Scientist: The target is a T9SS type A sorting domain-containing protein from Flammeovirga, possibly just one domain of it: MLLEKLTLSAPKWELINWKLYPTLVTDITTIFPPNKNDKYLIEIWDLGNLKQFFSEFSEGETILDTSKWVKGTYRIDITFKEQRHSYKVLKTT

The starting binder is this nanobody, numbered sequentially along its chain: QVQLQESGGGLVQPGGSLRLSCAASGSTISSYNVGWYRQDPGKGRELVALIFRSGSTKYAGSVKGRFTISRDNAKNTVYLEMSSLKPEDTAVYYCNARGKILSIGGNRFWGQGTQVTVSS

Co-folded model of the target and the binder:
């Protein structure tokens, strides 16, 4: 039991192979989960206006259309297997 | 571009069954992740079930084992089979389609909703 808690923090190492690229955006950015069957929650926050404007479950690679994002700083939260990671994205237009 | 029309709601006794239909026009439904949501008055919409473009599914814990989401590509329709209905399942049910490319205010399409009432 205790050893499993210490060694079975495996969900964290699975998220190490996640990528969100690019993080300086104009038209698109893409979320690359390590497996095509990975299902996750995407939440997007406009940090300039301090509000969430997007929440969606997705599976596999996800293309985000950023062409109409207002110039500024955004936080993209990815929740997978109840663990959350955040990416800072700058819309440079 | 996709237009969604829900149907199949109605009044049913506790323990009963209903099948909701979400018929799509203007685009092929299998190009979208499609979800059923429900809403009580004065509250936000709650995800009930989701079918991904791949065909895999996700359910809210409150309906798992009782509800089944499915897709019929030939009829361009997504279904929600509801069984063992409870009074707490009473809500307006909406279907929603979201495209592969996700954007603000785009690639998100809602139907008008269908009322489900579970009452003795």
């Amino acid at each position: 039991m205790l050893l499993e808690k210490l060694t079975l923090s495996a969900p964290k190492w699975e998220l190490i192979n996640w990528k969100l690229y690019p993080t300086l955006v104009t038209d698109i950015t893409t979320i690359f989960p390590p497996n095509k069957n990975d299902k996750y929650l995407i939440e997007i926050w406009d940090l300039g206006n301090l509000k969430q404007f997007f929440s969606e479950f997705s599976e596999g690679e996800t293309i985000l259309d950023t062409s109409k994002w207002v110039k500024g700083t955004y936080r993209i939260d990815i929740t997978f297997k109840e663990q959350r990671h955040s990416y800072k994205v700058l819309k440079t237009t | 571009q996709v237009q969604l029309q829900e149907s199949g709601g109605g009044l049913v006794q506790p323990g009963g069954s209903l099948r909701l239909s979400c018929a799509a026009s203007g685009s092929t439904i299998s190009s979208y992740n499609v979800g059923w949501y429900r809403q009580d008055p004065g509250k936000g919409r709650e995800l009930v079930a989701l079918i991904f473009r791949s065909g895999s599914t996700k359910y809210a814990g409150s309906v798992k084992g009782r509800f089944t989401i499915s897709r019929d590509n030939a009829k361009n329709t997504v279904y929600l089979e509801m069984s063992s209905l409870k009074p707490e399942d009473t809500a307006v049910y909406y279907c929603n389609a979201r495209g592969k490319i996700l954007s603000i205010g785009g690639n998100r399409f809602w139907g008008q909703g269908t009322q489900v009432t579970v009452s003795s």

Colleague: All the structures and binding outcomes here are computed predictions, with nothing measured.

Scientist: Is Arg98Leu/Ile101Leu predicted to bind more tightly or more loosely than our template, the starting nanobody?

Colleague: Far more loosely, and the model cannot place it reliably. In the template's CDR3 loop, Arg98 forms a salt bridge with target Glu56, while Ile101 rests against target Ile63 and Asp65. Losing the charge pair is a plausible cause, but the two mutations aren't separated.

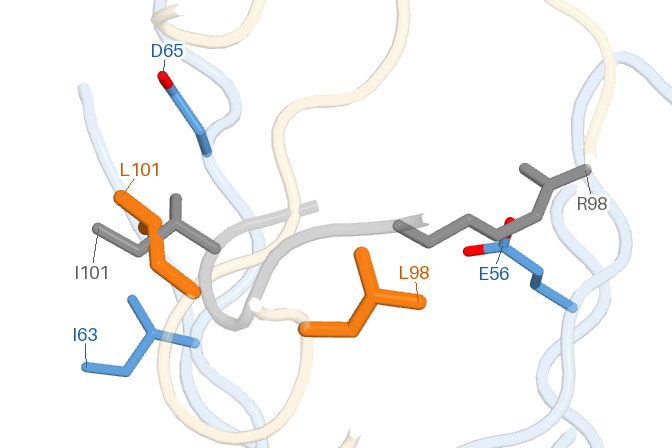
Arg98Leu/Ile101Leu near target Glu56, Ile63 and Asp65, with old side chains gray, new ones orange and target residues blue. Dashes in these pictures mark polar contacts in a single prediction; some don't hold up in repeat predictions, and the text doesn't count them.

Scientist: Is it true that Phe52Leu would leave binding unaffected?

Colleague: No, predicted binding drops sharply. The binder's Phe52, in CDR2, lies against target Lys39, Phe57, Ser58 and Glu59. The mutant has no dependable pose, suggesting that leucine, though hydrophobic, cannot replace that broad, flat ring.

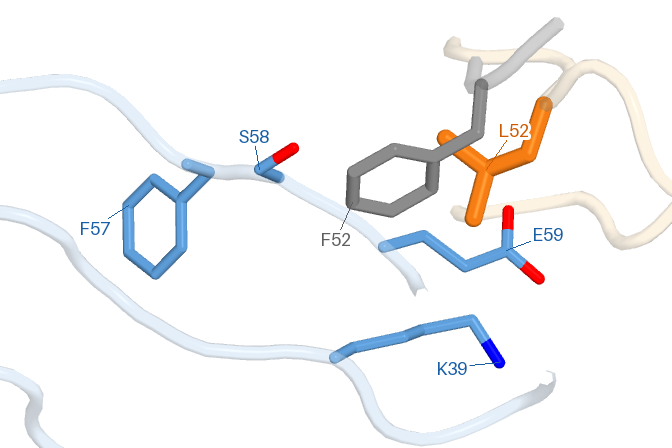
Phe52Leu beside target Lys39, Phe57, Ser58 and Glu59.

Scientist: Is Ile101Arg predicted to be the better binder?

Colleague: No, comparable, so the template stays. Arginine keeps the contacts with target Ile63 and Asp65 and adds a salt bridge to the latter. The binder's Lys100 and Ile104 gain contacts too, while its Ser103 loses Asp65. An extra charge pair need not bring a net gain.

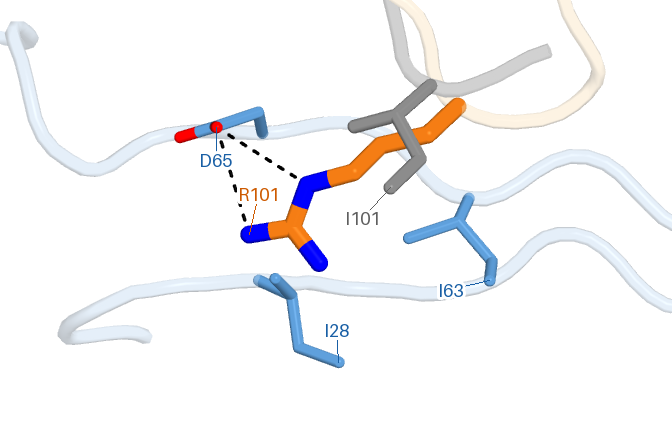
Ile101Arg with target Ile28, Ile63 and Asp65.

Scientist: Does Phe52Asn tighten or loosen predicted binding?

Colleague: It loosens it greatly, leaving the pose uncertain. A small polar amide probably cannot cover the surface around target Phe57 as the ring does.

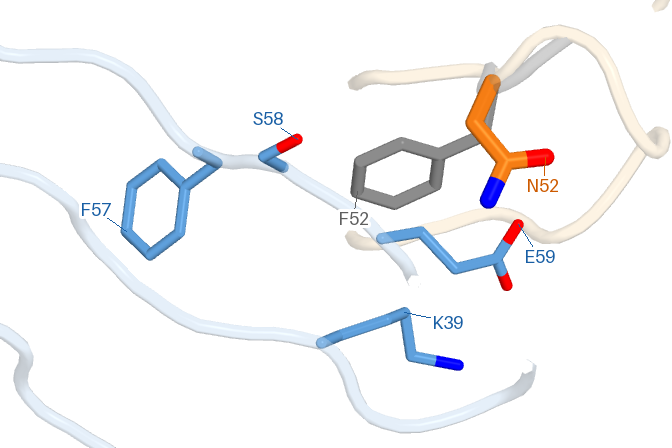
Phe52Asn laid onto the template's pose, near target Lys39, Phe57, Ser58 and Glu59.

Scientist: Would binding be unchanged with Phe52Arg?

Colleague: No, it is expected to fall steeply, again without a reliable pose. Arginine could in principle pair with target Glu59, but target Lys39 is also close, and a flexible, charged chain seems a poor substitute for the ring.

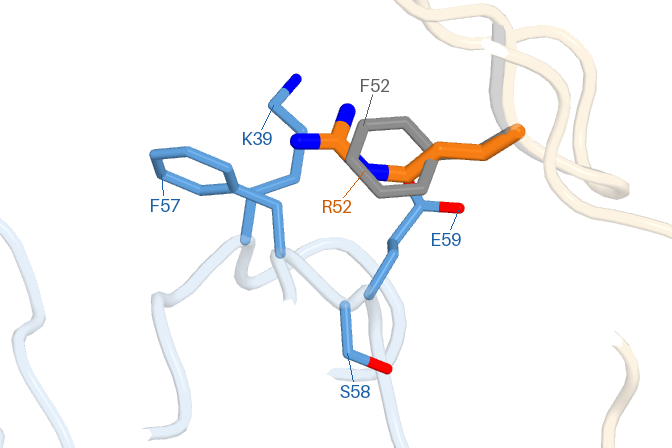
Phe52Arg laid onto the template's pose, near target Lys39, Phe57, Ser58 and Glu59.

Scientist: Does Phe52Leu/Ser103Val come out as a better binder?

Colleague: No, it is predicted far worse, with no settled placement. The template's Ser103 touches target Asp65, but Phe52Leu alone is already very damaging, so we learn only that valine doesn't rescue it.

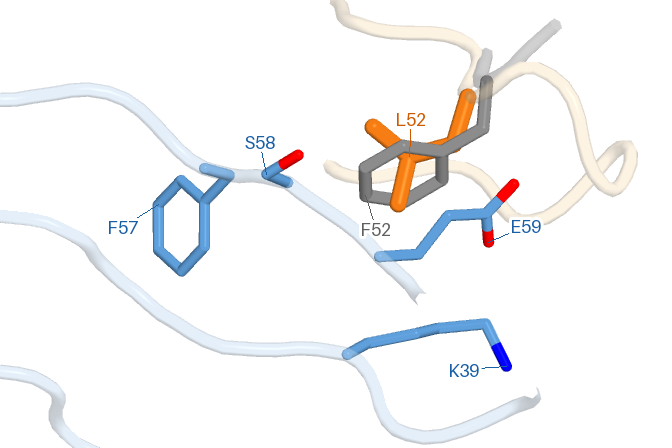
Phe52Leu from the double mutant, with target Lys39, Phe57, Ser58 and Glu59.

Scientist: Is Leu50Tyr modelled as tighter or looser?

Colleague: Much looser. The binder's Leu50, in CDR2, only grazes target Phe57. A larger ring might seem a way to close that gap, but the model finds no convincing arrangement, perhaps because there is too little room.

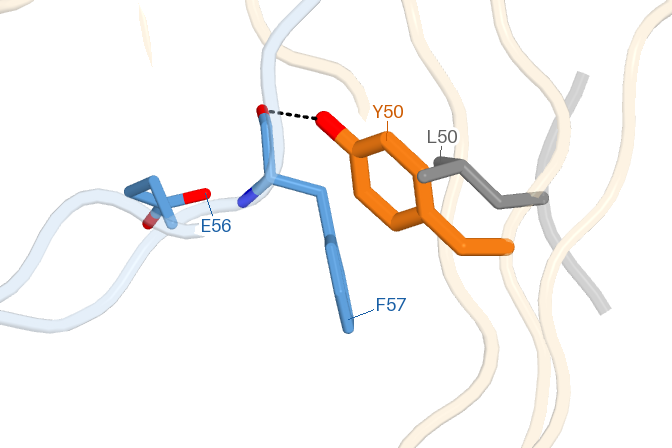
Leu50Tyr near target Glu56 and Phe57.

Scientist: Would Lys58Leu leave binding as it is?

Colleague: No, predicted binding rises, and this mutant becomes the template. Both side chains at this CDR2 position lie against target Phe57. Leucine probably offers that ring a better nonpolar partner, and it removes a positive charge near target Lys39.

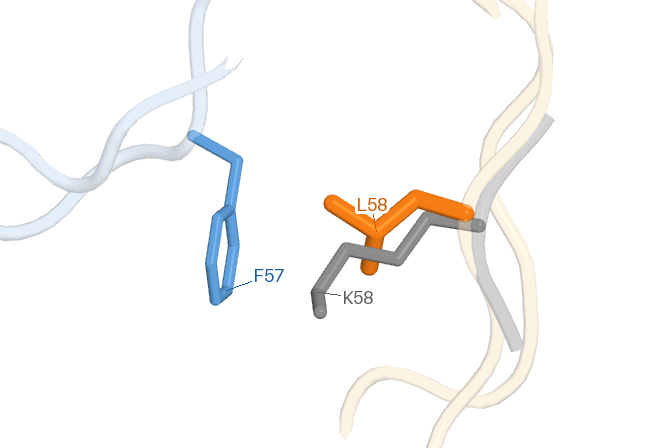
Lys58Leu against target Phe57.

Scientist: Is Leu50Phe predicted to improve on this new template?

Colleague: No, it is far worse. Phenylalanine still only brushes target Phe57, although the binder's Leu58 now reaches target Lys39. The contacts don't explain so large a loss, but together with the tyrosine result it suggests that rings fit badly here.

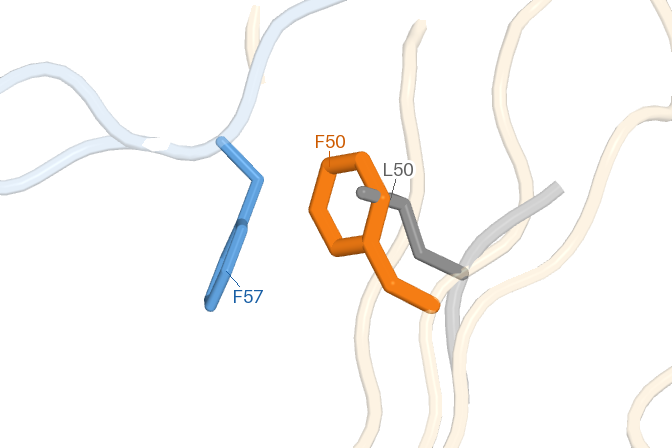
Leu50Phe beside target Phe57.

Scientist: Should we expect tighter or looser binding from Leu50Pro/Arg98His?

Colleague: Far looser. Proline has no consistent contact with the target. Histidine keeps arginine's hydrogen bond to the backbone of target Phe57, but trades the Glu56 salt bridge for a hydrogen bond, and the binder's Arg108 loses contact with Glu56 too. A few contacts appear elsewhere. Weaker charge pairing or a strand distorted by proline could each be responsible.

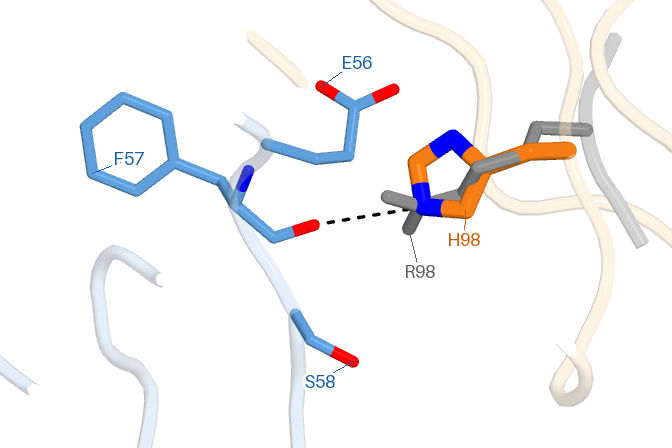
Arg98His from the double mutant, with target Glu56, Phe57 and Ser58.

Scientist: Is it true that Leu58Met/Ile104His would make no difference to binding?

Colleague: Yes, essentially none is predicted, and we keep the template. Methionine holds on to target Phe57 and adds Lys39. In CDR3, Ile104 touches target Phe53 and Trp69, whereas histidine retains only Phe53. A gain and a loss may cancel, or both mutations may be neutral.

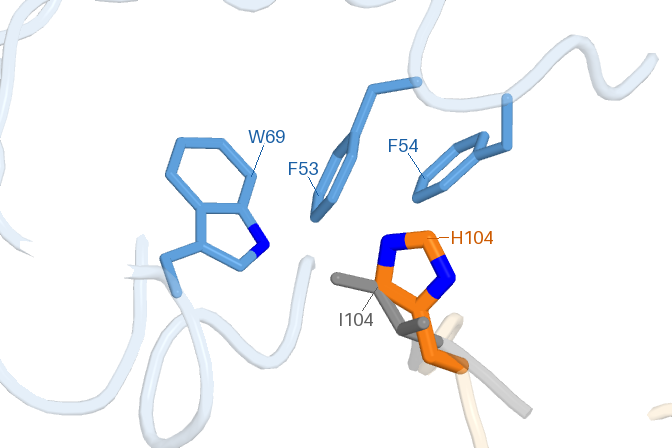
Ile104His from the double mutant, with target Phe53, Phe54 and Trp69.

Scientist: Is Ile104Pro predicted to be the better binder?

Colleague: Yes, and it becomes the template. Proline keeps target Phe53 and Trp69, adds Ile44 and Phe54, and makes a backbone hydrogen bond to Trp69. Its compact ring seems to nestle into this hydrophobic cluster and may stiffen the loop. Elsewhere, the binder's Lys100 gains a salt bridge to target Glu61, while a few contacts go, including the hydrogen bond from binder Ser56 to target Glu59.

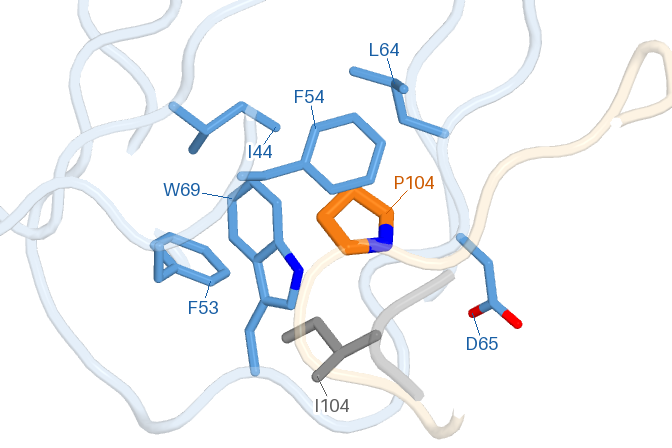
Ile104Pro among target Ile44, Phe53, Phe54, Leu64, Asp65 and Trp69.

Scientist: Does Leu50Thr/Gly105Leu bind more tightly or more loosely in the model?

Colleague: More tightly, so both mutations go into the template. Threonine makes firmer contact with target Phe57 than leucine does. Gly105 only skims target Phe53 and Phe54, whereas Leu105 lies against Phe53, Lys68 and Trp69, plausibly burying more of that aromatic patch. The binder's framework residues Tyr37 and Leu47 also pick up target Glu56, though the Lys100 salt bridge and two backbone hydrogen bonds disappear. Neither mutation appears alone, so the credit can't be divided.

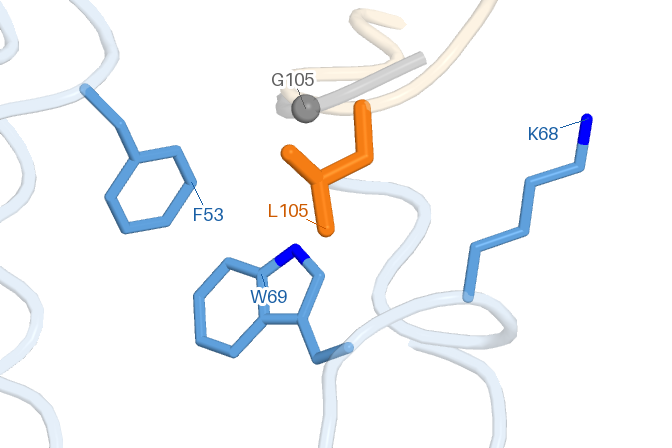
Gly105Leu from the double mutant, with target Phe53, Lys68 and Trp69.

Scientist: Would Leu102Ile leave binding unaffected?

Colleague: Yes, it is predicted about the same, so leucine stays. Both residues, in CDR3, touch target Phe54, Thr62 and Leu64, and pair backbone to backbone with target Ile63 and Asp65, like a neighbouring strand. Isoleucine gives up target Glu56, and the binder's Pro104 loses Phe53, at no apparent cost.

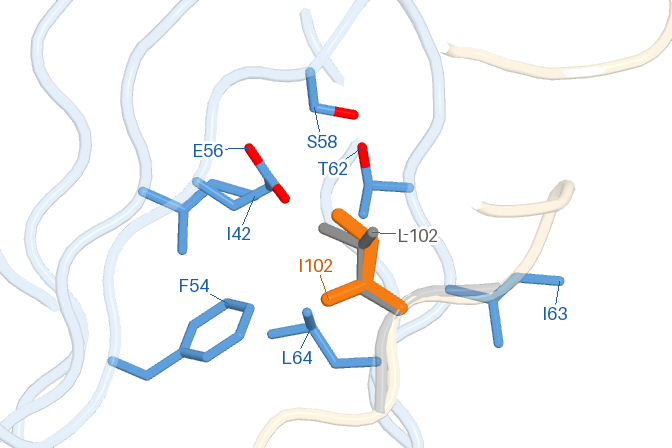
Leu102Ile with target Ile42, Phe54, Glu56, Ser58, Thr62, Ile63 and Leu64.

Scientist: Is Arg108Gln expected to be a better binder?

Colleague: No, worse. In this template, CDR3's Arg108 forms a second salt bridge with target Glu56. Neutral glutamine loses it and only just reaches target Phe54. The binder's Arg98 also loses its hydrogen bond to the target's Phe57 backbone, so Arg108 may help organize its surroundings.

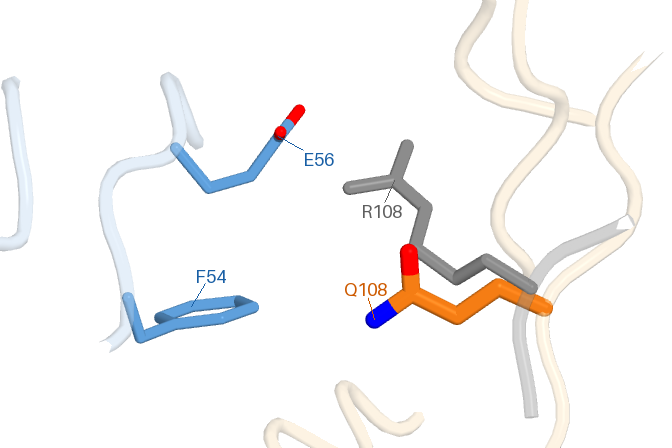
Arg108Gln near target Phe54 and Glu56.

Scientist: Is predicted binding tighter or looser with Leu102Trp?

Colleague: Far looser. Tryptophan keeps leucine's neighbours and adds target Ile42, but the backbone hydrogen bond to target Ile63 goes. So do the binder's Ser103 hydrogen bond to Asp65 and its Pro104 contact with Ile44. The bulky ring probably pries the loop away from the target strand.

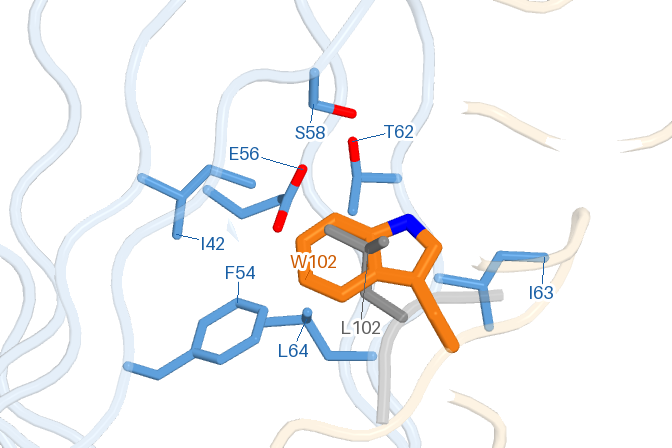
Leu102Trp with target Ile42, Phe54, Glu56, Ser58, Thr62, Ile63 and Leu64.

Scientist: Is it true that Thr28Ser/Arg108Gln would leave binding unchanged?

Colleague: No, predicted binding drops. Binder position 28, in CDR1, has no lasting target contact with either residue. Gln108 again gives up the salt bridge to target Glu56, and since that mutation alone is similarly harmful, it is the likely cause.

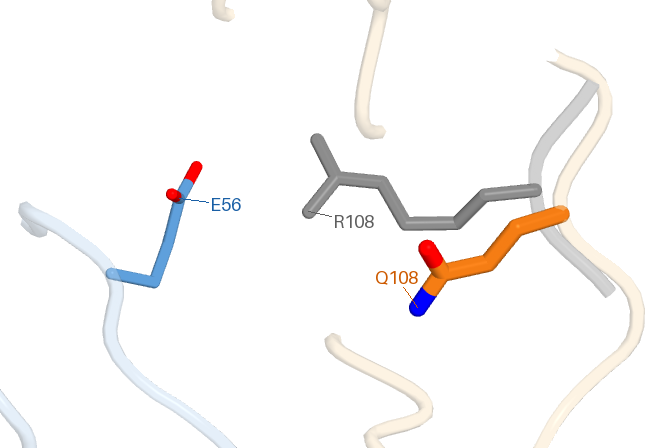
Arg108Gln from the double mutant, with target Glu56.

Scientist: Is Pro104Tyr predicted to bind better?

Colleague: No, worse. Tyrosine gives up proline's contacts with target Ile44, Phe53, Phe54 and Trp69 and touches only Lys68, while the binder's Leu105 loses Trp69. It seems too large for the recess that proline occupies.

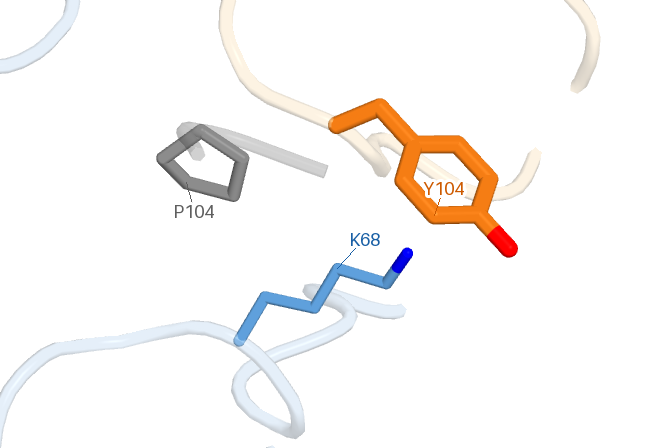
Pro104Tyr near target Lys68, with the template laid onto the mutant's pose.

Scientist: Does Ser56Asn tighten or loosen predicted binding?

Colleague: Neither, so serine stays. At this CDR2 position, serine touches target Lys39, while asparagine instead forms a hydrogen bond with target Glu59. The exchange looks roughly even.

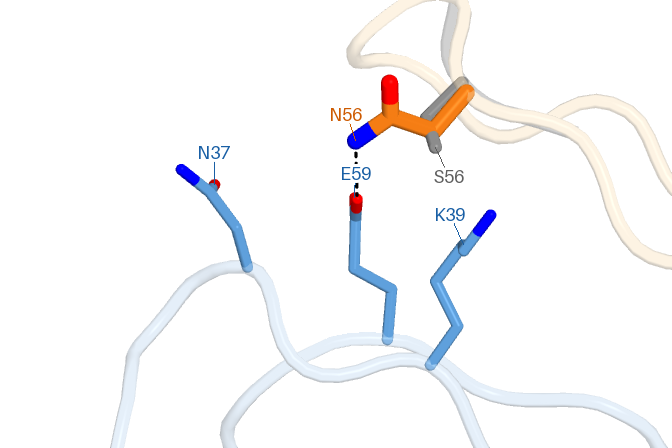
Ser56Asn near target Asn37, Lys39 and Glu59.

Scientist: Which design is best overall?

Colleague: The one carrying Leu50Thr/Lys58Leu/Ile104Pro/Gly105Leu, which has a confidently modelled interface and is predicted to bind far better than the starting nanobody: QVQLQESGGGLVQPGGSLRLSCAASGSTISSYNVGWYRQDPGKGRELVATIFRSGSTLYAGSVKGRFTISRDNAKNTVYLEMSSLKPEDTAVYYCNARGKILSPLGNRFWGQGTQVTVSS

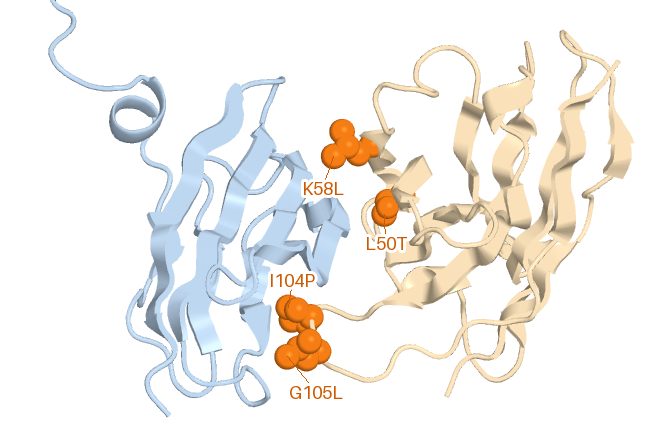
The final complex, with the target pale blue, the binder pale orange and side chains that differ from the start as orange spheres.

Scientist: What does this target want from a binder?

Colleague: Around target Phe57, the predictions favor keeping the binder's Phe52 ring, supported by an uncharged, nonpolar residue such as Leu58 and a modest side chain at 50. At target Glu56, they favor positive charge from Arg98 and Arg108, with clearer evidence for Arg108 because it is changed alone.

Along the target strand from Ile63 to Asp65, they favor backbone pairing with leucine or isoleucine at binder position 102. The target's hydrophobic cluster of Ile44, Phe53, Phe54 and Trp69 suits a compact Pro104, with Leu105 beside it, although that leucine's benefit is seen only together with Thr50.

Binder positions 56 and 101 tolerate the polar substitutions tried, without a predicted gain. The changes to avoid are replacing Phe52, stripping the arginines from target Glu56, and putting large aromatic side chains at binder positions 50, 102 or 104.